Scientist: The target is a DUF4279 domain-containing protein from Mesorhizobium, possibly just one domain of it, and the binder is an 83-residue minibinder.

Target: MLISIRVAGGVAGLERYLMKDSWLSDIHETAAGLFILGDDLIPDEVTKLLGALPTVARVKGGQWFTPIGQSMISKTGVWRRHAERRTPGDINLQISEILEPLSKDRTVWQSLQRRFDVKMDCGLIMSDWNEGLEILPETMKQLADRGVRLELDVYGPMDATSD

Starting binder: RLTVELRGLRVERFDRDERAAREALEREGGVLYQLPRGNYYVIRPRNDDDDRDFDQLLDFDPGYLSKRIDYAIRELDRRAERQ

Co-folded model of the target and the binder:
Amino acid sequence: MLISIRVAGGVAGLERYLMKDSWLSDIHETAAGLFILGDDLIPDEVTKLLGALPTVARVKGGQWFTPIGQSMISKTGVWRRHAERRTPGDINLQISEILEPLSKDRTVWQSLQRRFDVKMDCGLIMSDWNEGLEILPETMKQLADRGVRLELDVYGPMDATSD
Amino acid sequence: RLTVELRGLRVERFDRDERAAREALEREGGVLYQLPRGNYYVIRPRNDDDDRDFDQLLDFDPGYLSKRIDYAIRELDRRAERQ
């Protein structure tokens, strides 16, 4: 995050130390997905309740394939909706893209949470050993209004040991 | 022989040794992951408690999973070099 403070070496850029946009883009890469999981989950029922298509849908016992082609049997029912991965990262945008088309009806979300495990899971890869991110009030409100917890999986920069 | 752990996953690396990777897969289960350079990795949940979420971690985003594995290997090497 604070590496942009070294901009002081550039005469033309002295006024741009800690720009909000620069701070928001410090995270190298992010991924985000809404996960709804449970043994008796019927994906089409969840789609009707929430009003948008999932990215991945499986019933318990359904066959699926890993990206390299290995056959798996789903251990539980799955309804999952994820955003496109971003470089540079922006979980606020991704969470908004995931939730915006979905129901805003609290009773719908409460009924799902009584039956299923519901979470927003985000992966973050930092640009540097010390980075910050901003979770916007709008993002927090979208999650809280639906009762959806946020889980973060955060990694330092991939090249931290290089050179 | 090189093993690293990250959130929800344990990864074992087999340097160009497909037979050893497949034997480990048959013995202990998991998912085989191969990189273009001929290295093989067997990916498992860290323990029985992590098994519930394991499928979701594998299928979430294939590009992200590859980076997670690469990150974990680099991090382990970095920690070992500090000793």
């Amino acid at each position: 995050m604070l590496i942009s403070i070294r901009v002081a070496g550039g005469v033309a850029g002295l006024e741009r130390y800690l720009m909000k946009d620069s701070w928001l883009s410090d995270i190298h890469e992010t991924a985000a997905g809404l996960f709804i999981l449970g043994d008796d989950l019927i994906p089409d029922e969840v789609t009707k309740l929430l009003g948008a298509l999932p990215t991945v849908a499986r019933v318990k016992g359904g066959q699926w394939f890993t990206p390299i082609g290995q056959s798996m049997i789903s251990k539980t029912g799955v309804w999952r909706r994820h955003a496109e991965r971003r470089t540079p990262g922006d979980i606020n945008l991704q969470i908004s893209e995931i939730l915006e088309p979905l129901s805003k009806d609290r009773t719908v979300w409460q009924s799902l949470q009584r039956r299923f495990d519901v979470k927003m899971d985000c992966g973050l890869i930092m640009s540097d050993w010390n980075e910050g991110l901003e979770i916007l009030p709008e993002t927090m409100k979208q999650l809280a209004d639906r009762g959806v917890r946020l889980e973060l999986d955060v990694y330092g920069p991939m090249d931290a040991t290089s050179d | 022989r090189l093993t690293v752990e990250l959130r929800g996953l344990r990864v074992e690396r087999f340097d160009r040794d497909e037979r050893a990777a497949r034997e480990a897969l048959e013995r202990e289960g998991g998912v085989l992951y191969q990189l273009p350079r001929g290295n093989y990795y067997v990916i498992r949940p860290r323990n029985d408690d992590d098994d519930r979420d394991f499928d979701q971690l594998l299928d979430f985003d294939p590009g992200y999973l590859s980076k997670r594995i690469d990150y974990a290997i680099r991090e382990l090497d970095r920690r070992a070099e500090r000793q």

What is the site like?

Colleague: It is a face of strands and adjoining loops, where the target's nonpolar and aromatic side chains, such as Trp64, Ile125 and Tyr155, lie among charged ones, such as Lys75, Arg80 and Asp153. Every structure and effect on binding here is computed, not measured.

Scientist: The starting binder is our parent sequence until a step improves on it. What is the predicted effect of D55A/F60L/R68M/Y71N?

Colleague: Strongly negative. In the parent, Asp55 in helix 2 pairs with target Lys75, and loop residue Phe60 lies against target Phe35 and His82. In helix 3, Arg68 pairs with target Asp153, and Tyr71 rests on target Tyr155. Losing charges and aromatic surface together may be too much, but the variant cannot be placed reliably, and no substitution can be singled out.

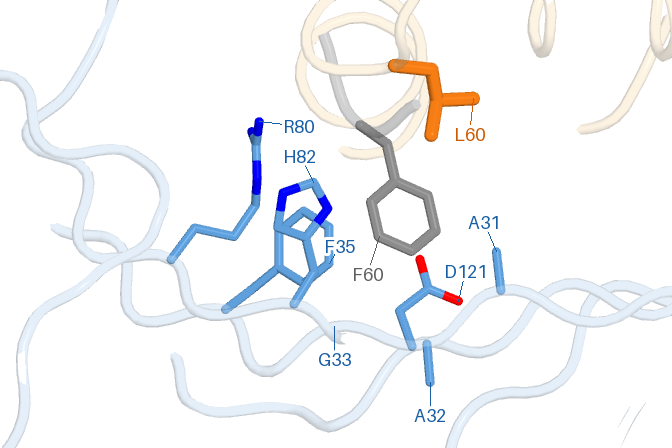
F60L overlaid on the parent's pose near target Phe35 and His82, with the old side chain gray, the new one orange and target residues blue. Each close-up shows one of several predicted models, with close polar atoms joined by dashes; some don't hold up in repeat predictions, and the text doesn't count them.

Scientist: Is L6E/D51R/R52F/Q56Y expected to strengthen or weaken the complex?

Colleague: To weaken it greatly, again with no dependable pose. Binder Leu6, in strand 1, touched target Tyr155. In helix 2, Asp51 paired with target Lys75, Gln56 hydrogen-bonded to target Arg80, and Arg52 had no lasting contact. Putting arginine beside a lysine and charging a nonpolar contact are both plausible costs.

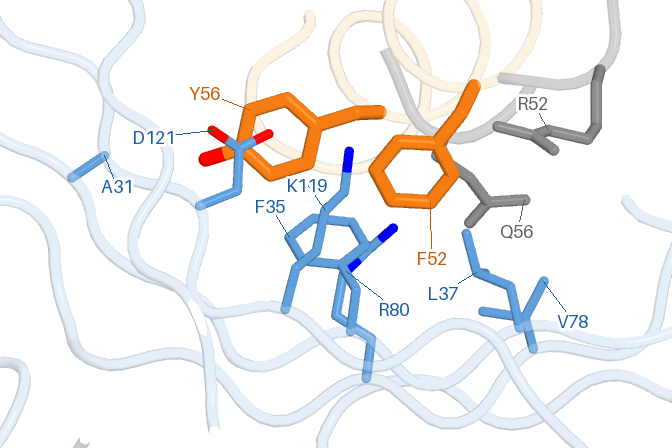
Q56Y and R52F near target Phe35, Leu37 and Arg80.

Scientist: Does E75R give the target a stronger predicted partner?

Colleague: No, an equivalent one, so the parent stays. Neither side chain at this helix 3 position holds a contact with the target. Binder Arg74 loses its salt bridge to target Asp159, at no evident cost.

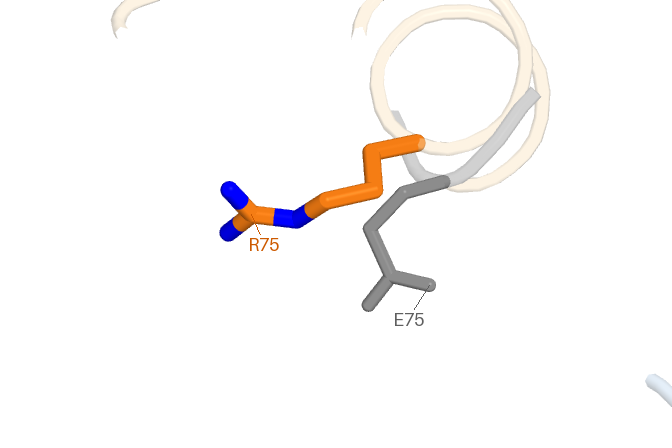
E75R, with no target residue close enough to draw.

Scientist: Can the K67P variant out-bind the parent in the predictions?

Colleague: Yes, by a wide margin, and it becomes the parent sequence. Binder Lys67, early in helix 3, touched target Ile125 and paired with Glu29, but sat near the like charge of Arg85. Proline rests against target Ala31, and the pose shifts: binder Arg7 now pairs with target Asp153, and binder Tyr40 meets target Ile68. A compact, uncharged residue probably allows a better fit, and proline is well suited to a helix's first turn.

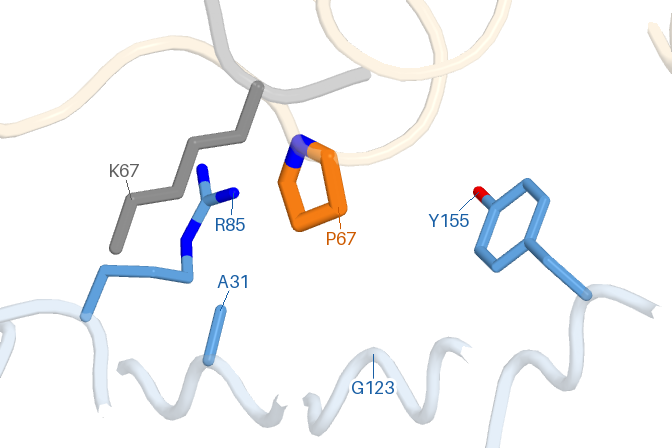
K67P near target Ala31 and Arg85, with the old binder laid onto the new pose.

Scientist: How would you classify L9I/R52K/E75R/D77E for predicted affinity?

Colleague: Affinity-enhancing, so all four carry forward into the parent. Binder positions 9, in strand 2, and 77, in helix 3, make no lasting contact before or after. Lys52 keeps the salt bridge that Arg52 makes to target Asp39 in the shifted pose. Arg75 only grazes target Met158 and Asp163, while binder Arg79 gains contact with Asp163. These small changes don't clearly explain the gain.

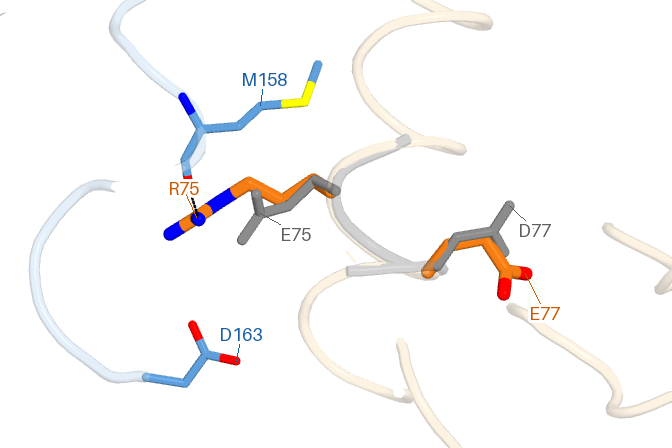
E75R and D77E near target Met158 and Asp163.

Scientist: What does R7I/Y40E/F60I/R74Y do to modelled binding?

Colleague: The effect is strongly negative. The binder loses loop residue Arg7's salt bridge to target Asp153 and, in strand 4, Tyr40's contact with target Ile68. Phe60, by now against target Trp64, Thr66 and Pro67, keeps only Trp64 as isoleucine. Tyr74 trades a salt bridge with target Glu29 for hydrogen bonds to the backbone of Met158 and Asp159, which apparently cannot offset the combined losses.

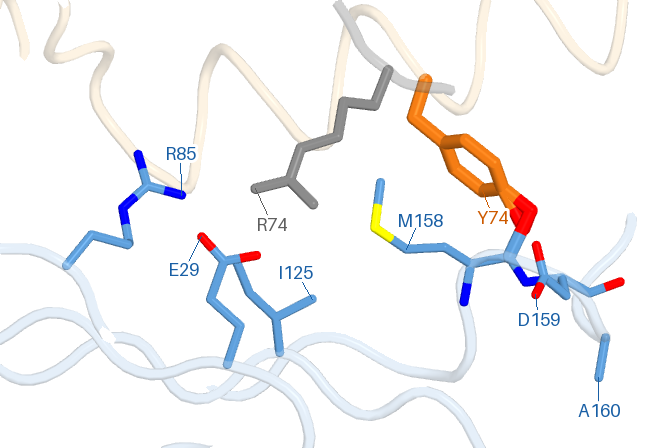
R74Y near target Glu29, Met158 and Asp159.

Scientist: Should K52R/Q56R/L65R/R75Q strengthen or weaken the complex?

Colleague: It is predicted to weaken it. Binder position 52 loses its link to target Asp39, and Arg56 swaps a hydrogen bond with target Lys119 for a salt bridge with Asp117. Loop position 65 keeps its backbone bond to target Arg85, and Gln75 settles against target Met158. Extra positive charge near the target's Arg80, Arg85 and Lys119 may hurt, though the substitutions aren't separated.

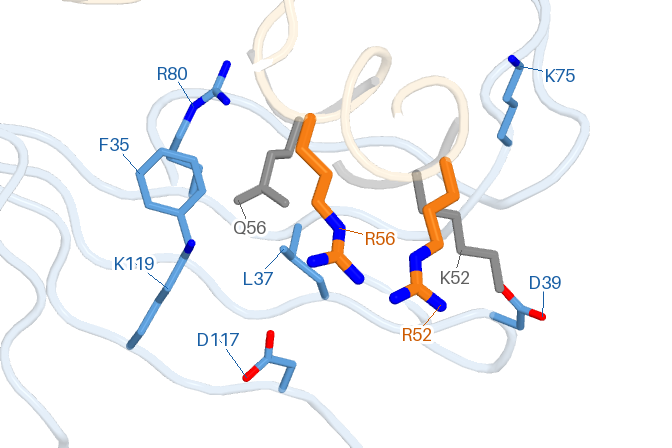
Q56R and K52R near target Asp39, Asp117 and Lys119.

Scientist: Does P67F make a stronger partner in the modelling?

Colleague: No, a far weaker one. Proline touched target Ala31, while phenylalanine also reaches Glu29, Arg85, Ile125, Tyr155 and their neighbors. Yet binder Leu25 loses target Gln70, and binder Tyr40 loses target Ile68. The ring probably props the binder out of position. Both larger residues, lysine and phenylalanine, fare much worse than proline here.

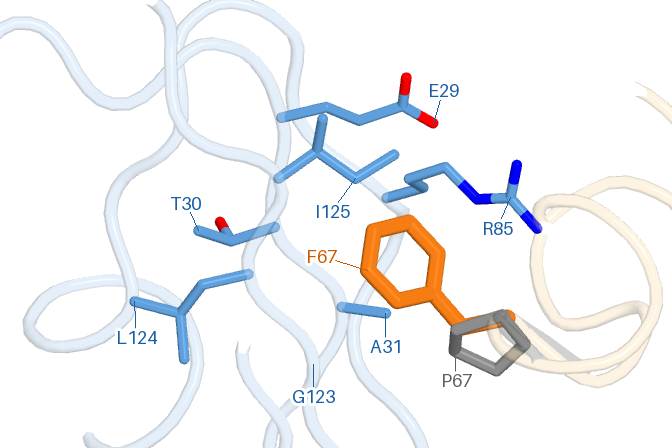
P67F among target Glu29, Ala31, Arg85 and Ile125.

Scientist: Is the R79P variant expected to out-bind the parent?

Colleague: No, it ties, and isn't kept. Binder Arg79, late in helix 3, touched target Asp163, and proline makes no lasting contact. That peripheral contact seems dispensable, so it is a doubtful explanation for the earlier gain.

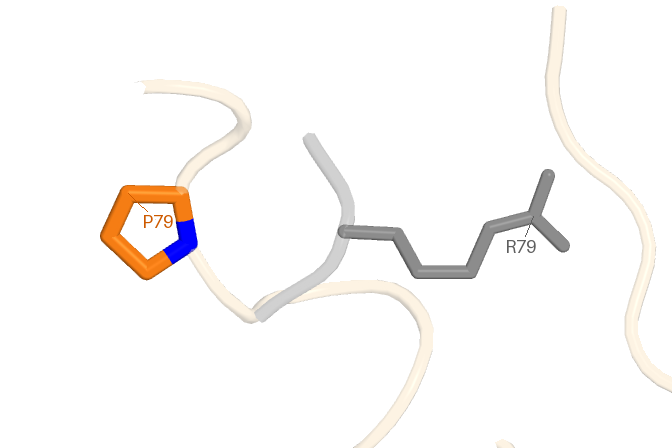
R79P, with the old binder laid onto the new pose and no target residue close enough to draw.

Scientist: Is R68M predicted to enhance affinity, reduce it or be neutral?

Colleague: Neutral, so arginine stays. Methionine gives up the salt bridge to target Asp153 and the hydrogen bond to Tyr155, but still lies against that ring. Nonpolar contact may be enough here, perhaps because binder Arg7 also pairs with Asp153.

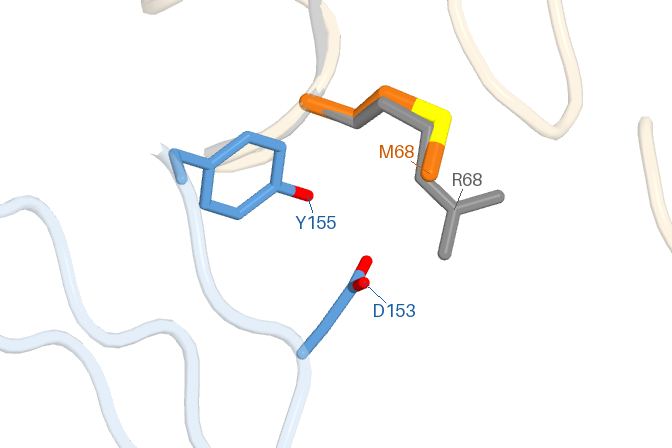
R68M beside target Asp153 and Tyr155.

Scientist: What is the computed effect of V31I?

Colleague: Negative. Both side chains, in binder strand 3, touch target Met72. Elsewhere, binder Arg75 gains a hydrogen bond to target Ser162, and binder Asp51 stops resting against target Lys75. The extra methyl group may crowd a snug spot, but the contacts don't settle the cause.

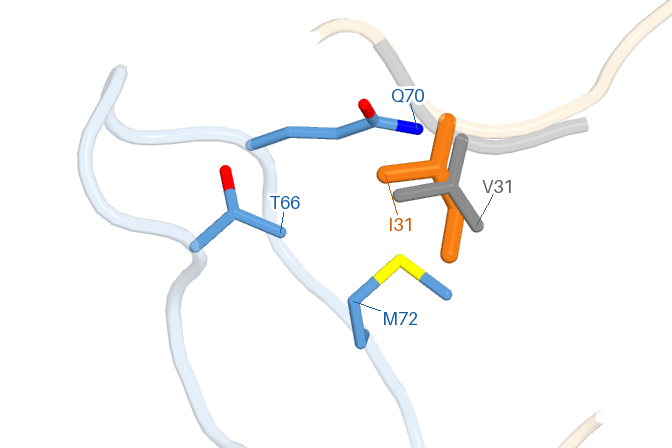
V31I near target Thr66, Gln70 and Met72.

Scientist: Does D59Q strengthen or weaken the predicted complex?

Colleague: It does neither, and the parent stands. Asp59, in a binder loop, forms a salt bridge with target Arg80. Glutamine loses the charge but touches both Arg80 and His82, which may compensate.

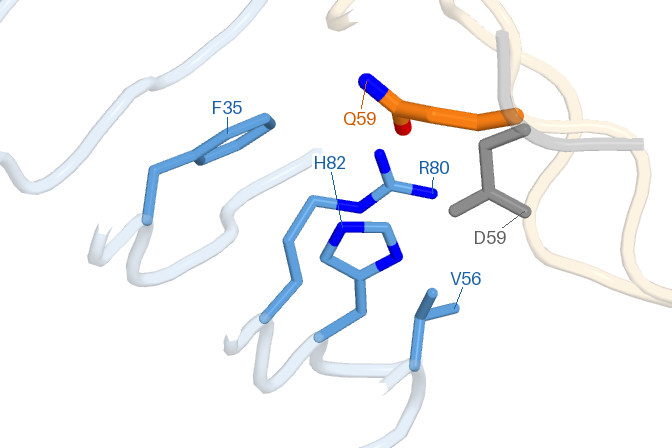
D59Q beside target Arg80 and His82.

Scientist: Would R82P give the target a stronger partner?

Colleague: No, it is predicted to be equivalent and isn't adopted. Binder Arg82, at the end of helix 3, only brushes target Ser162 and Asp163, and proline holds no contact. There is probably little interface or helix left to disturb there.

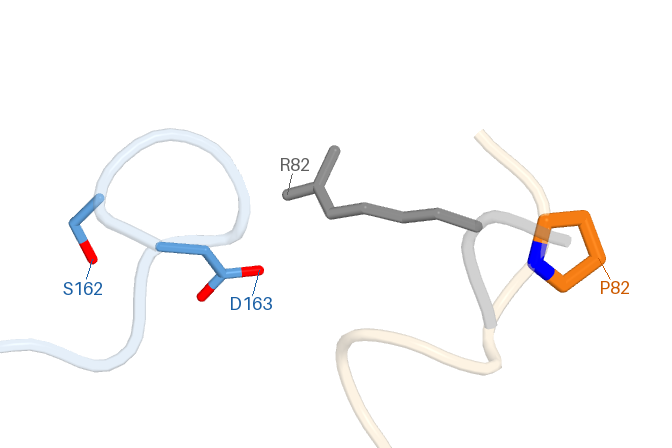
R82P near target Ser162 and Asp163.

Scientist: Can the Y71L variant beat the parent's modelled binding?

Colleague: No, it ties, so tyrosine stays. Leucine keeps contact with target Ile125 and Tyr155, while losing Met158 and the hydrogen bond to Gly156's backbone. Covering the nonpolar patch seems to matter more than the hydroxyl. Binder Asp51 also stops resting against target Lys75, so that change alone is unlikely to explain V31I.

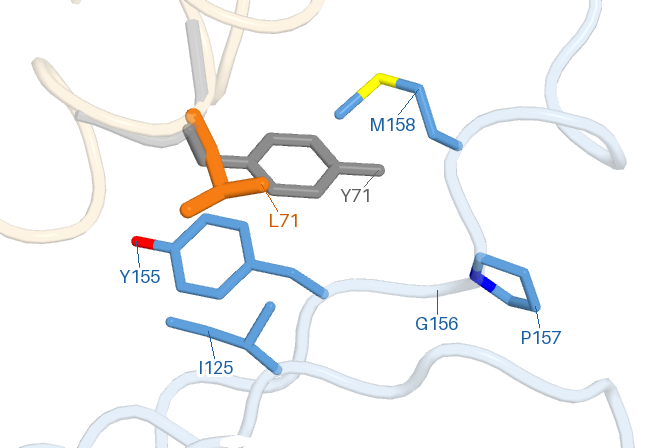
Y71L near target Ile125, Tyr155 and Met158.

Scientist: How do the predictions class V31I/D55N/Y71F/R74A?

Colleague: Strongly affinity-reducing. Binder Ile31 now only skims target Met72, and Asn55 loses aspartate's hydrogen bond to the backbone of target Lys75. Phe71 loses target Ile125 and Gly156, and Ala74 cannot pair with target Glu29. Binder Gln56 and Asp59 also lose contacts with target Arg80. V31I hurts alone, and the larger drop suggests the others add to it.

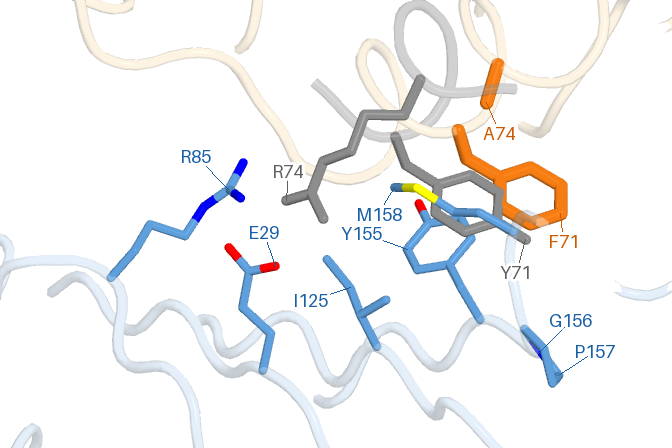
Y71F and R74A near target Glu29, Ile125, Tyr155 and Met158.

Scientist: What effect is L25Y expected to have?

Colleague: A negative one. Leu25, in binder helix 1, lies against target Gln70. Tyrosine keeps that contact and adds a hydrogen bond, but distant binder Arg78 loses target Met158. The bulkier ring may tilt the binder, costing more than the new bond returns.

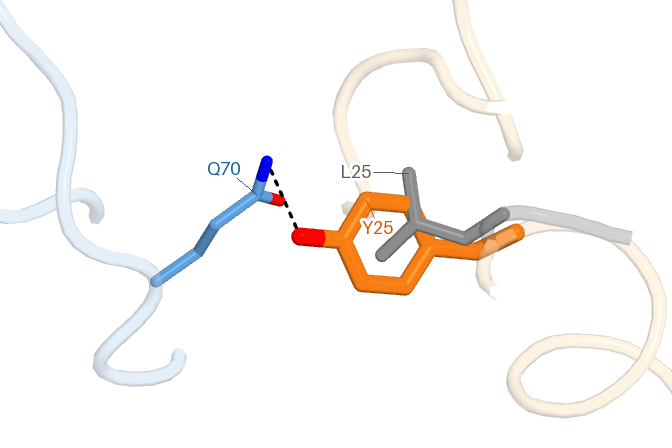
L25Y beside target Gln70.

Scientist: Does R68P/D70S/R74L/R75Q strengthen or weaken the modelled complex?

Colleague: It does neither, and isn't kept. Helix 3 loses its salt bridges from these positions to target Asp153, Arg85 and Glu29, but also sheds nearby like charges. Binder Pro68 still touches target Tyr155, Ser70 hydrogen-bonds to target Arg85, and Leu74 and Gln75 lie against target Met158. Binder Asp61 and Gly63 gain hydrogen bonds to target His82 and Arg85, respectively. The gains and losses appear to balance.

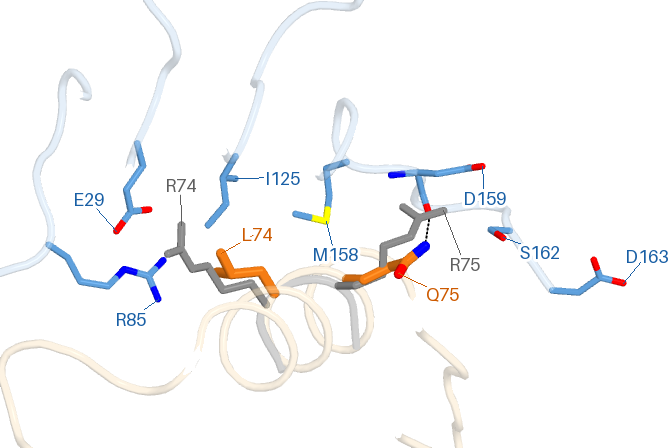
R75Q and R74L near target Glu29, Met158 and Asp159.

Scientist: Which design comes out best overall?

Colleague: The one carrying L9I/R52K/K67P/E75R/D77E, predicted to bind far better than the start, with a confidently modelled interface.

Final binder: RLTVELRGIRVERFDRDERAAREALEREGGVLYQLPRGNYYVIRPRNDDDDKDFDQLLDFDPGYLSPRIDYAIRRLERRAERQ

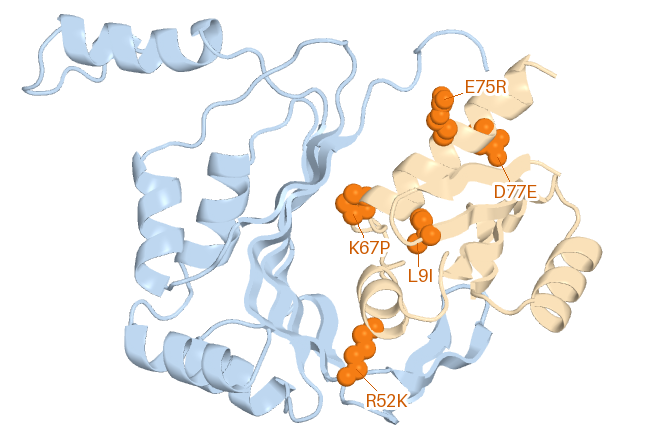
The final complex, with the target pale blue, the binder pale orange and side chains that differ from the start as orange spheres.

Scientist: What does this target want from a binder?

Colleague: Most clearly, the predictions favor compact proline at binder position 67, against target Ala31. They also favor valine at 31 against target Met72 and leucine at 25 against target Gln70. Binder positions 68 and 71 cover target Tyr155, and tolerate methionine and leucine, respectively.

The favored design keeps aromatic Tyr40 and Phe60 against target Ile68 and Trp64. Its Arg7, Asp51, Lys52, Asp55 and Gln56 meet the target's charged residues with opposite charges or hydrogen bonds. These positions changed only in groups, so their individual importance is uncertain.

The salt bridges from binder positions 59 and 68 each look optional, as do the contacts at 79 and 82. The predictions disfavor extra bulk at 25, 31 and 67, even when it adds local contacts, and stripping contacts from several parts of the interface at once.